# Side-chain substitutions at a nanobody interface with the toxin RelE

The site examined on the addiction module toxin RelE posed a problem of mixed chemistry. A β-strand offering backbone hydrogen bonds lay beside helices on which aliphatic side chains alternated with acidic and basic ones, so a binder had to cover nonpolar surface while accommodating nearby charges.

Target sequence: MYTVDYTRQALKTHSKLPRNIALQIREKMADITEDPYAQHGNVTKLQNRAGYGLRVGDWRVIYNIDRGKTIIIVIKIGTRGEVYR

Starting nanobody (VHH) sequence: EVQLVESGGGVVQPGGSLRLSCAASGFTFSKSYMEWVRQAPGKGPEWVSSISYDGSQKLYADSVKGRFTISRDNSKNTLYLQMNSLRPEDTALYYCARGIYFRNPALYELFVYSSQGTLVTVSS

Backbone model:
């Protein structure tokens, strides 16, 4: 069973999200934690850095998977332009 | 669309019992971790209990351990919470949800409800 943790920056951004976006992210993260290495819609592996990008509308959730500790770490949440820079 | 409908709440005296139910649809219930989260008046969400997809692992907050029992029936897409030895501090709206087991309990401030919950009131 994978647990989820947030960086301080990601937590701060998530707490200010619109309710509908926060709910959608929660549902997608539930899918991901059930089978982190399966193919998930709106998830891509990042090309030039470790981790994955989840797309929800104009928002992007950057996360990484620590297989050894069975942890998913949400690193950054932001809009498309902000999160990949 | 994920839909979760809680029921079984009510008014009970301290020491009483209630059994909550949660009817689930819109996702593969039998492959999902499930959890109960409660919110007391004027307070933030508090994690109560989680259960693995096959029921082999059950976790409880220290405040409810030994008094509450989580269970599931995958053939009926239903989650349950048996609450015994109820105390006034158990008074809250109770929500079921697909499980995201946050490593830090403070992260349950991020919990967002998609349902109305079921109200449990424990008072003399």
């Amino acid at each position: 069973m994978y647990t989820v943790d947030y960086t301080r920056q990601a937590l701060k951004t998530h707490s200010k999200l619109p309710r509908n976006i926060a709910l959608q992210i929660r549902e997608k993260m539930a899918d991901i934690t059930e089978d982190p290495y399966a193919q998930h819609g709106n998830v891509t592996k990042l090309q030039n850095r470790a981790g994955y990008g989840l797309r929800v509308g104009d928002w992007r959730v950057i996360y990484n998977i620590d297989r050894g500790k069975t942890i998913i770490i949400v690193i950054k949440i932001g809009t498309r332009g902000e999160v990949y820079r | 669309e994920v839909q979760l409908v809680e029921s079984g709440g009510g008014v009970v005296q301290p020491g009483g019992s209630l059994r909550l139910s949660c009817a689930a649809s819109g996702f593969t219930f039998s492959k999902s971790y499930m959890e109960w989260v409660r919110q007391a008046p004027g307070k933030g969400p508090e994690w109560v209990s989680s259960i693995s997809y096959d029921g082999s692992q059950k976790l409880y907050a220290d405040s409810v351990k030994g008094r509450f029992t989580i269970s599931r029936d995958n053939s009926k897409n239903t989650l349950y919470l048996q609450m015994n030895s109820l105390r006034p501090e158990d008074t809250a709206l109770y929500y079921c949800a697909r499980g995201i087991y946050f490593r830090n309990p403070a992260l349950y401030e991020l919990f967002v409800y998609s349902s109305q919950g079921t109200l449990v009131t424990v008072s003399s």

All structures and binding outcomes described here were computed predictions, and none was measured experimentally. Residues were numbered sequentially along each chain, not by an antibody scheme. A script generated each candidate from the incumbent, the best design up to that point, and the two were then compared.

## The target's N-terminal segment and neighbouring helices

The first candidate carried L59Y, at a binder leucine that only grazed target Met1. In the presence of L59Y, predicted binding appeared essentially unaffected, and the starting design remained the incumbent. Tyr59 did rest against the methionine, but added contact with a presumably mobile chain terminus seemed to be worth little.

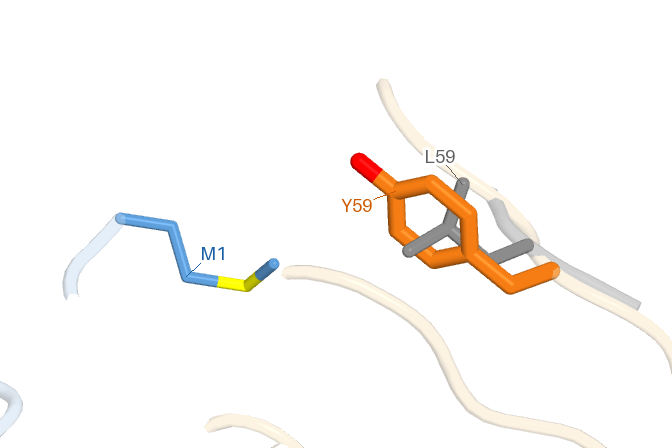
L59Y beside target Met1, with the old side chain in gray, the new one in orange and the target in blue. Dashes in these pictures mark polar contacts in a single prediction; a bond that most other predictions lack is treated as absent in the text.

F102Y/L107Y altered the binder's third complementarity-determining region (CDR3), where Phe102 lay against target Val4 and Leu107 against target Asp5, Tyr6 and Leu11. The pair was expected to raise affinity, and this candidate became the incumbent. Both tyrosines kept the earlier contacts. Tyr102 also reached target Tyr6 and hydrogen-bonded to target Arg26, while Tyr107 hydrogen-bonded to target Asp5. Binder Val112 shifted from target Arg19 to Ala22. Tyrosine plausibly suited this mixed surface by combining a ring with a polar tip, although this comparison could not apportion the gain.

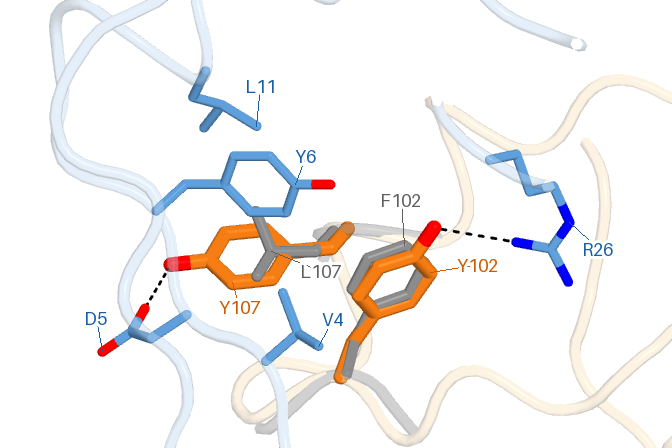
F102Y and L107Y with target Val4, Asp5, Tyr6, Leu11 and Arg26.

V112L enlarged the binder valine that sat on the helical target residues Ala22 and Leu23. Per the model, it probably lowered affinity sharply, and it was discarded. The variant could not be placed reliably on the target. One inference was that a longer side chain did not fit so close to the helix.

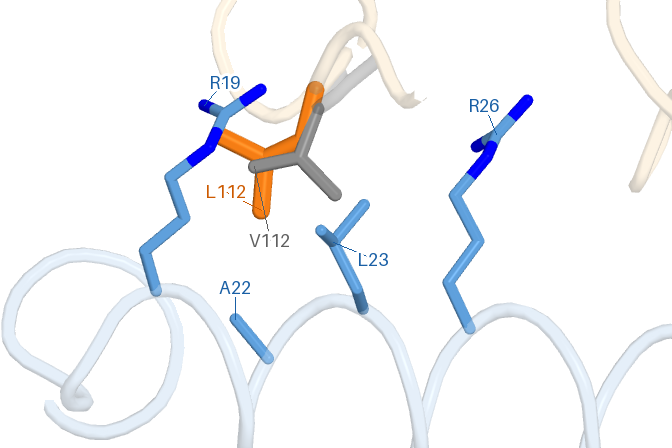
V112L with target Arg19, Ala22, Leu23 and Arg26.

R98P/R103P replaced two binder arginines. Arg98 formed salt bridges with target Asp31 and Glu34, touched Ala30 and made a backbone hydrogen bond with Arg26. Arg103 paired its backbone with target Val4 and also contacted Thr3, Asp5 and Ile71. The variant's computed affinity decreased greatly, and the incumbent stood. No dependable binding geometry emerged. Lost charges, lost packing and proline's backbone constraints were all possible causes, and neither substitution could be singled out.

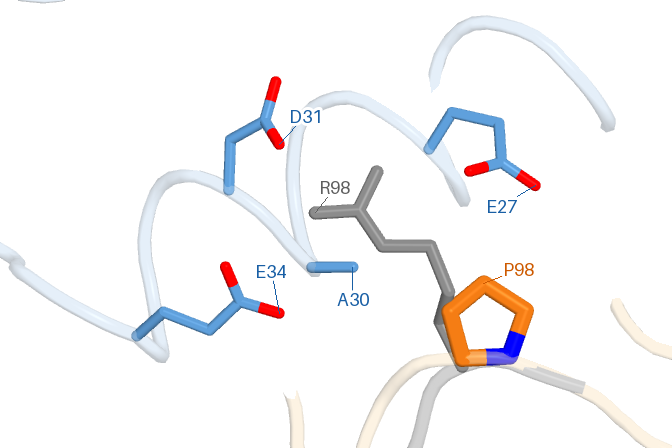
R98P, with the variant superposed on the earlier design's pose, near target Glu27, Ala30, Asp31 and Glu34.

Y101P changed a binder tyrosine that contacted target Met1 and Thr3 and shared a main-chain hydrogen bond with Val4. With Y101P present, modelled binding appeared diminished, and the substitution was not kept. Pro101 retained all of these interactions, so the contacts did not explain the loss. Its ring may have strained the backbone alongside the target strand.

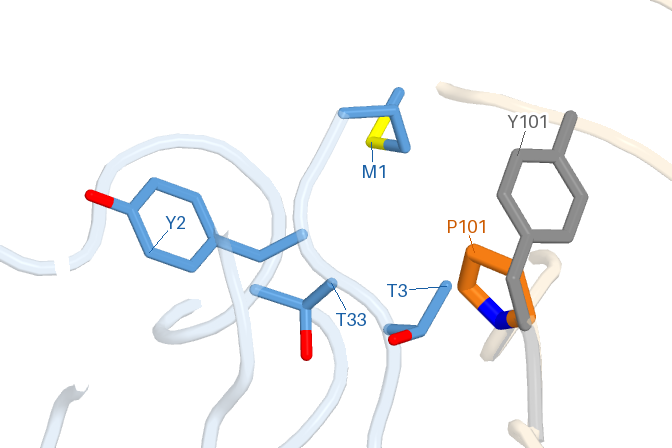
Y101P with target Met1, Tyr2, Thr3 and Thr33.

V112E put a carboxylate where binder Val112 met target Ala22 and Leu23. It was expected to lower affinity severely, and valine was retained. The model gave no trustworthy pose. Since glutamate and leucine both extend further than valine and lack its β-branch, shape may have mattered here at least as much as polarity.

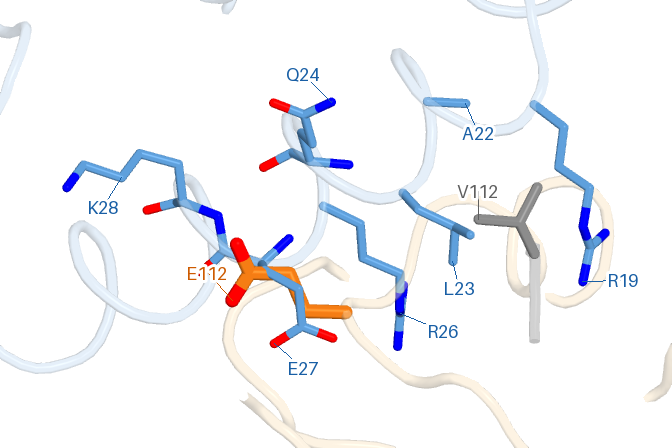
V112E overlaid on the earlier design's pose, among target residues including Arg19, Ala22, Leu23 and Arg26.

Y107E replaced the binder tyrosine that hydrogen-bonded to target Asp5 and covered Asp5, Tyr6 and Leu11. According to the model, it probably lowered affinity by a large margin, and it was rejected. The complex was too uncertain for contacts to be assigned. Glutamate would have removed the aromatic surface and could have brought negative charge near the target aspartate.

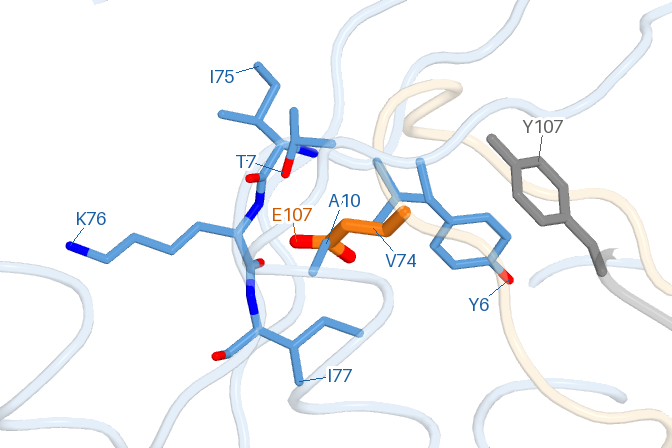
Y107E superposed on the earlier design's pose, near target residues including Tyr6, Thr7, Ala10 and Lys76.

R98S/L110V shortened binder Arg98, the partner of target Asp31 and Glu34, and binder Leu110, which nestled among target Tyr6, Leu11, His14 and Ser15. The variant's predicted affinity decreased steeply, leaving the incumbent in place. It adopted no well-defined position on the target. Either the missing salt bridges or poorer nonpolar filling, or both, could have been responsible.

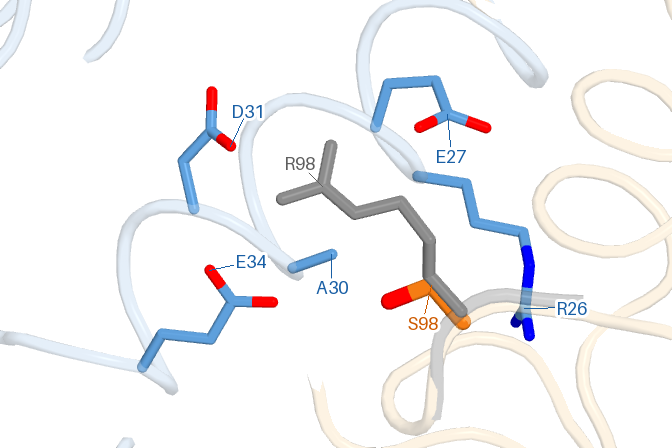
R98S, with the variant placed on the earlier design's pose, near target Arg26, Glu27, Ala30, Asp31 and Glu34.

## The strand edge and the rim near target Glu34

Y101R exchanged the binder tyrosine lying over target Met1 and Thr3 for arginine. In its presence, predicted binding appeared enhanced, and Y101R joined F102Y/L107Y in the incumbent. Arg101 touched the same residues and preserved the backbone bond to target Val4, so no new contact accounted for the gain. Longer-range attraction to acidic target residues was one possibility.

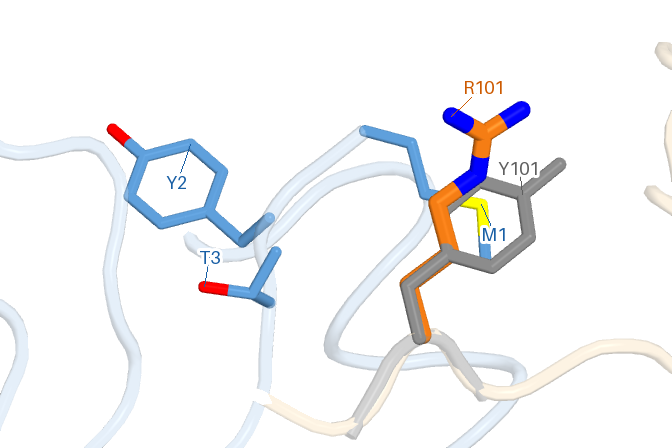
Y101R with target Met1, Tyr2 and Thr3.

K31R altered a binder lysine that made only glancing contact with target Glu34. It was expected to leave affinity about intact and was not adopted. Arg31 remained just as marginal, which suggested that neither basic side chain was positioned for a stable salt bridge.

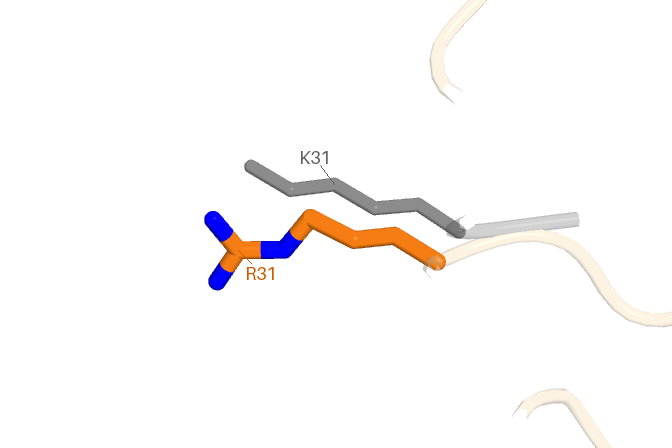
K31R, with no target residue near enough to be drawn.

Y102F removed the hydroxyl from binder Tyr102, which bonded to target Arg26 while its ring lay on Val4 and Tyr6. Per the model, this probably lowered affinity greatly, and tyrosine stayed. Phe102 kept the ring contacts but lost the hydrogen bond, and packing against target Arg19 passed from binder Tyr113 to Val112. Because the candidates differed only by the hydroxyl, its bond to the target arginine was the likeliest source of the difference.

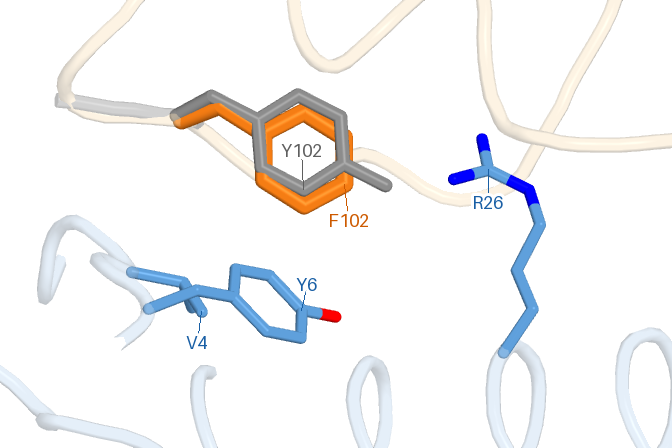
Y102F with target Val4, Tyr6 and Arg26.

L110I moved the branch point of the binder leucine seated among target Tyr6, Leu11, His14 and Ser15. The variant's modelled affinity was roughly maintained, and the incumbent was unchanged. Ile110 reached the same residues, although binder Arg101 no longer packed against target Met1, nor binder Tyr113 against target Arg19. This patch apparently accepted either aliphatic isomer.

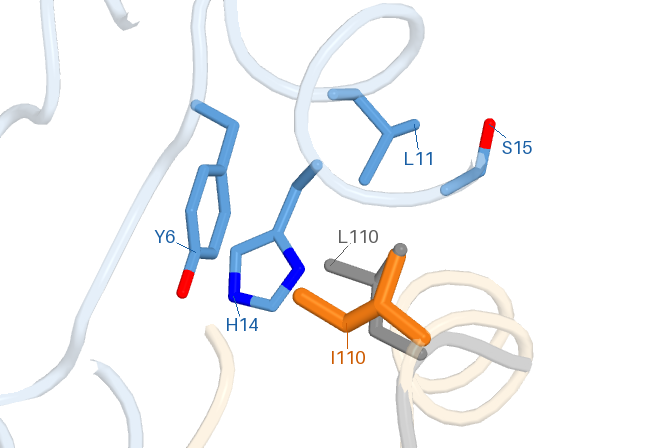
L110I with target Tyr6, Leu11, His14 and Ser15.

S32A deleted the hydroxyl of a binder serine that hydrogen-bonded to target Glu34. With S32A, computed binding appeared largely unaffected, and serine was kept. Ala32 scarcely reached the glutamate. In contrast to the bond made by binder Tyr102, this one seemed dispensable, perhaps because water could replace it at the rim.

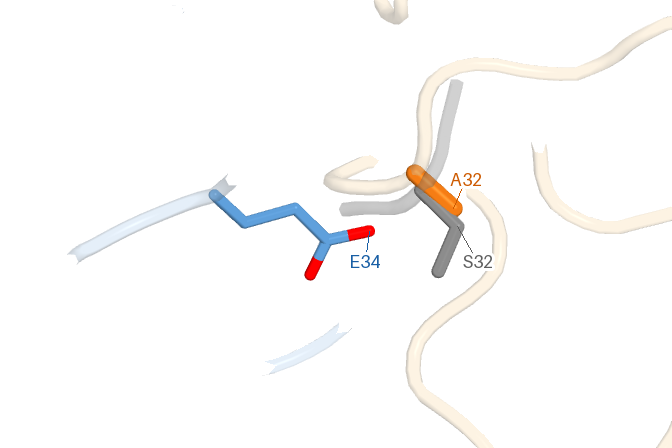
S32A beside target Glu34.

## CDR3 around target Val4, Asp5 and Tyr6

Y107L restored the original leucine where binder Tyr107 engaged target Asp5, Tyr6 and Leu11. The reversion was expected to lower affinity and was not carried forward. Leu107 still met target Tyr6 and Leu11 but lost both packing and hydrogen bonding with Asp5. Binder Tyr102 also ceased to pack against target Tyr6, as did binder Tyr113 against target Arg19. Together with Y102F, this implied that both introduced tyrosines contributed.

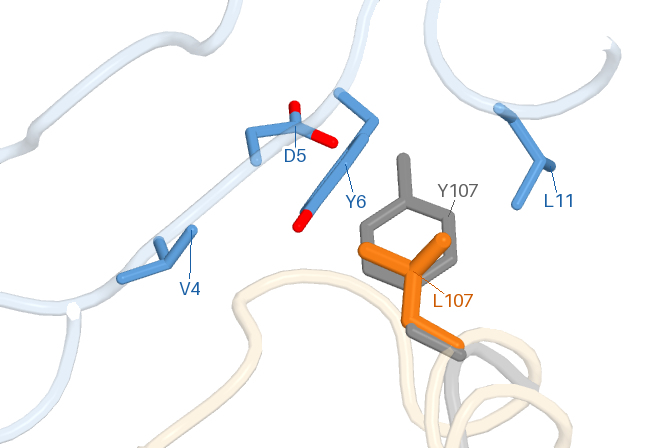
Y107L with target Val4, Asp5, Tyr6 and Leu11.

R101F/Y107L combined that reversion with replacement of binder Arg101, which lay on target Met1 and Thr3. By the model's estimate, the pair probably lowered affinity, and the incumbent held. Phe101 preserved the arginine's contacts, Leu107 again failed to engage target Asp5, and binder Val112 moved from target Ala22 to Arg19. Y107L alone had produced a comparable decline, so no separate effect could be assigned to R101F.

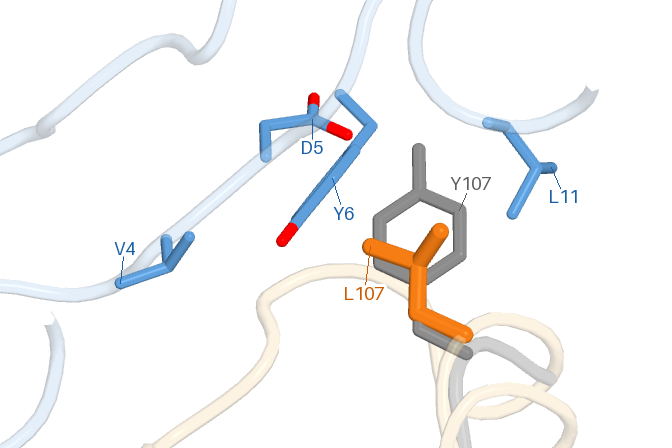
Y107L in the R101F/Y107L candidate, with target Val4, Asp5, Tyr6 and Leu11.

R103G removed the binder side chain that lay across target Asp5 and Ile71, at a position whose backbone paired with Val4. The variant's predicted affinity decreased drastically, and arginine was retained. Gly103 still made the backbone bond, but the side-chain packing vanished. So did the hydrogen bond from binder Tyr107 to target Asp5 and the contact of binder Val2 with target Glu27. Backbone pairing alone thus seemed insufficient, and glycine may also have loosened the loop.

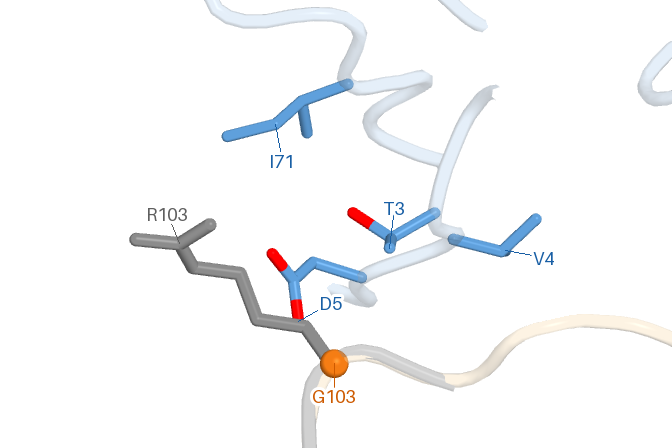
R103G with target Thr3, Val4, Asp5 and Ile71.

Y107N put a small amide in place of the binder ring spanning target Asp5, Tyr6 and Leu11. In its presence, modelled binding appeared greatly diminished, and the candidate was dropped. Asn107 merely brushed those residues and target Val4, while binder Val112 and Tyr113 lost their packing against target Ala22 and Arg19, respectively. Leucine had cost less than asparagine or glutamate, suggesting that the position chiefly needed nonpolar bulk and benefited further from tyrosine's reach and hydroxyl.

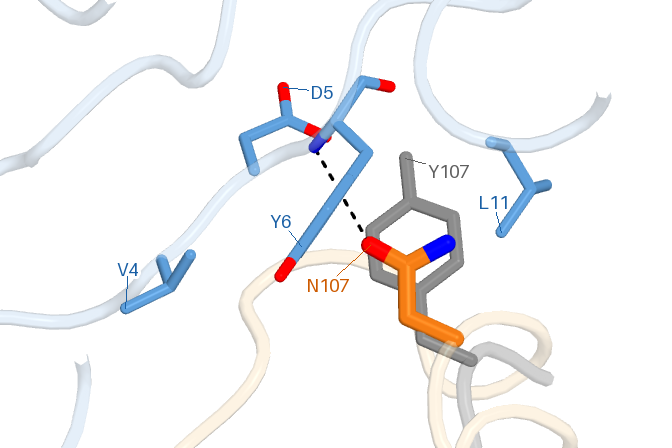
Y107N with target Val4, Asp5, Tyr6 and Leu11.

P105L replaced a CDR3 proline that had no persistent contact with the target. It was expected to raise affinity, and the candidate became the incumbent. Leu105 likewise found no stable partner, and binder Tyr113 lost its packing against target Arg19, so the contacts offered no explanation. Release of proline's backbone constraint may have let the loop settle more favourably.

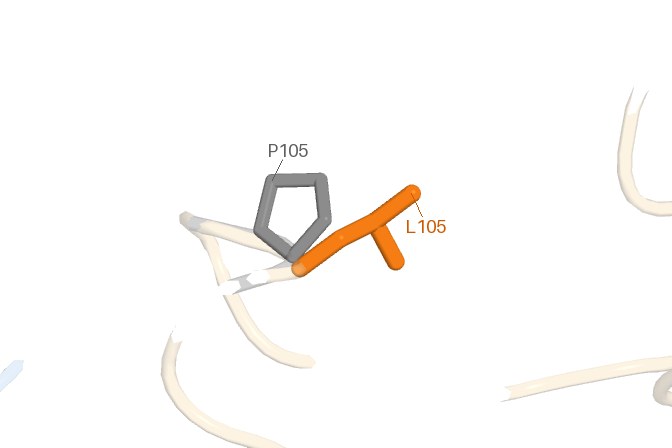
P105L, with no target residue close enough to be shown.

I100L changed the branching of a binder isoleucine that bridged target Val4 on the strand and Arg26, Met29 and Ala30 on the helix. Per the model, it probably lowered affinity, and isoleucine remained. Leu100 held the helical contacts but lost target Val4. Unlike binder position 110, this site apparently required the shape of isoleucine to touch both surfaces.

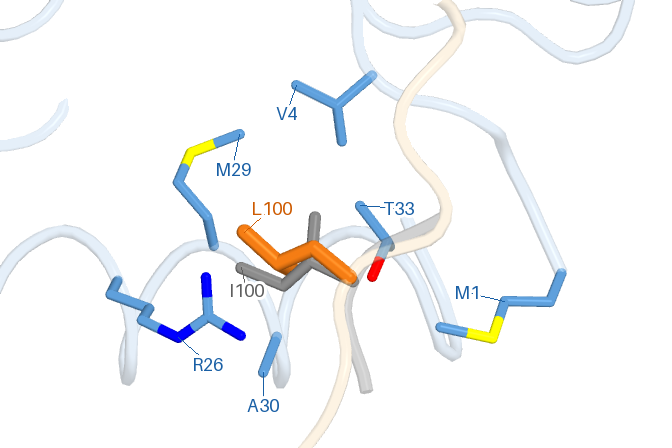
I100L with target Met1, Val4, Arg26, Met29, Ala30 and Thr33.

## The interface as a whole

The best design carried Y101R/F102Y/P105L/L107Y. It was predicted to bind far better than the starting nanobody, and its interface was modelled with moderate confidence.

Final sequence: EVQLVESGGGVVQPGGSLRLSCAASGFTFSKSYMEWVRQAPGKGPEWVSSISYDGSQKLYADSVKGRFTISRDNSKNTLYLQMNSLRPEDTALYYCARGIRYRNLAYYELFVYSSQGTLVTVSS

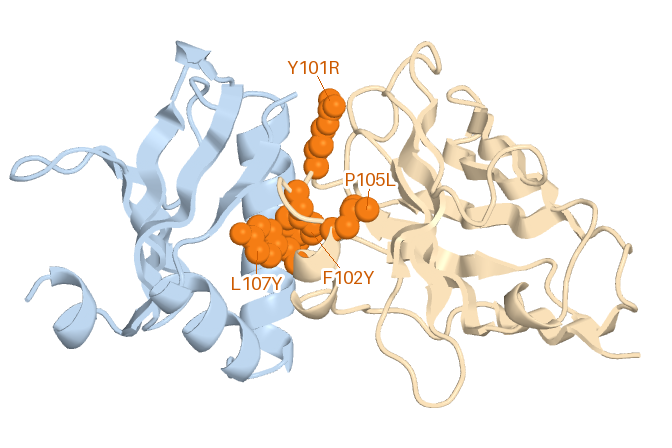
The final complex, with the target in pale blue, the binder in pale orange and side chains that differ from the start as orange spheres.

The predictions favoured a CDR3 that paired with the target strand while reaching onto the adjacent helices. Binder positions 101 and 103 supplied backbone bonds to target Val4, and arginine was the best residue tried at each. Tyrosine was preferred at binder positions 102 and 107, where the rings covered nonpolar surface and hydrogen bonds engaged target Arg26 and Asp5, respectively. Among the binder's aliphatic positions, the model favoured isoleucine at 100 and valine at 112, and accepted leucine or isoleucine at 110. Leucine was preferred to proline at 105 despite making no steady contact. Salt bridges from binder Arg98 to target Asp31 and Glu34, and from binder Glu35 to target Arg26, persisted in the final design, although Arg98 was never varied alone and Glu35 was never varied at all.

The predictions argued against proline at binder position 101, loss of the hydroxyl at 102, glycine at 103, smaller or acidic residues at 107, leucine at 100 and longer side chains at 112. The substitutions tried at the peripheral binder positions 31, 32 and 59 made little predicted difference.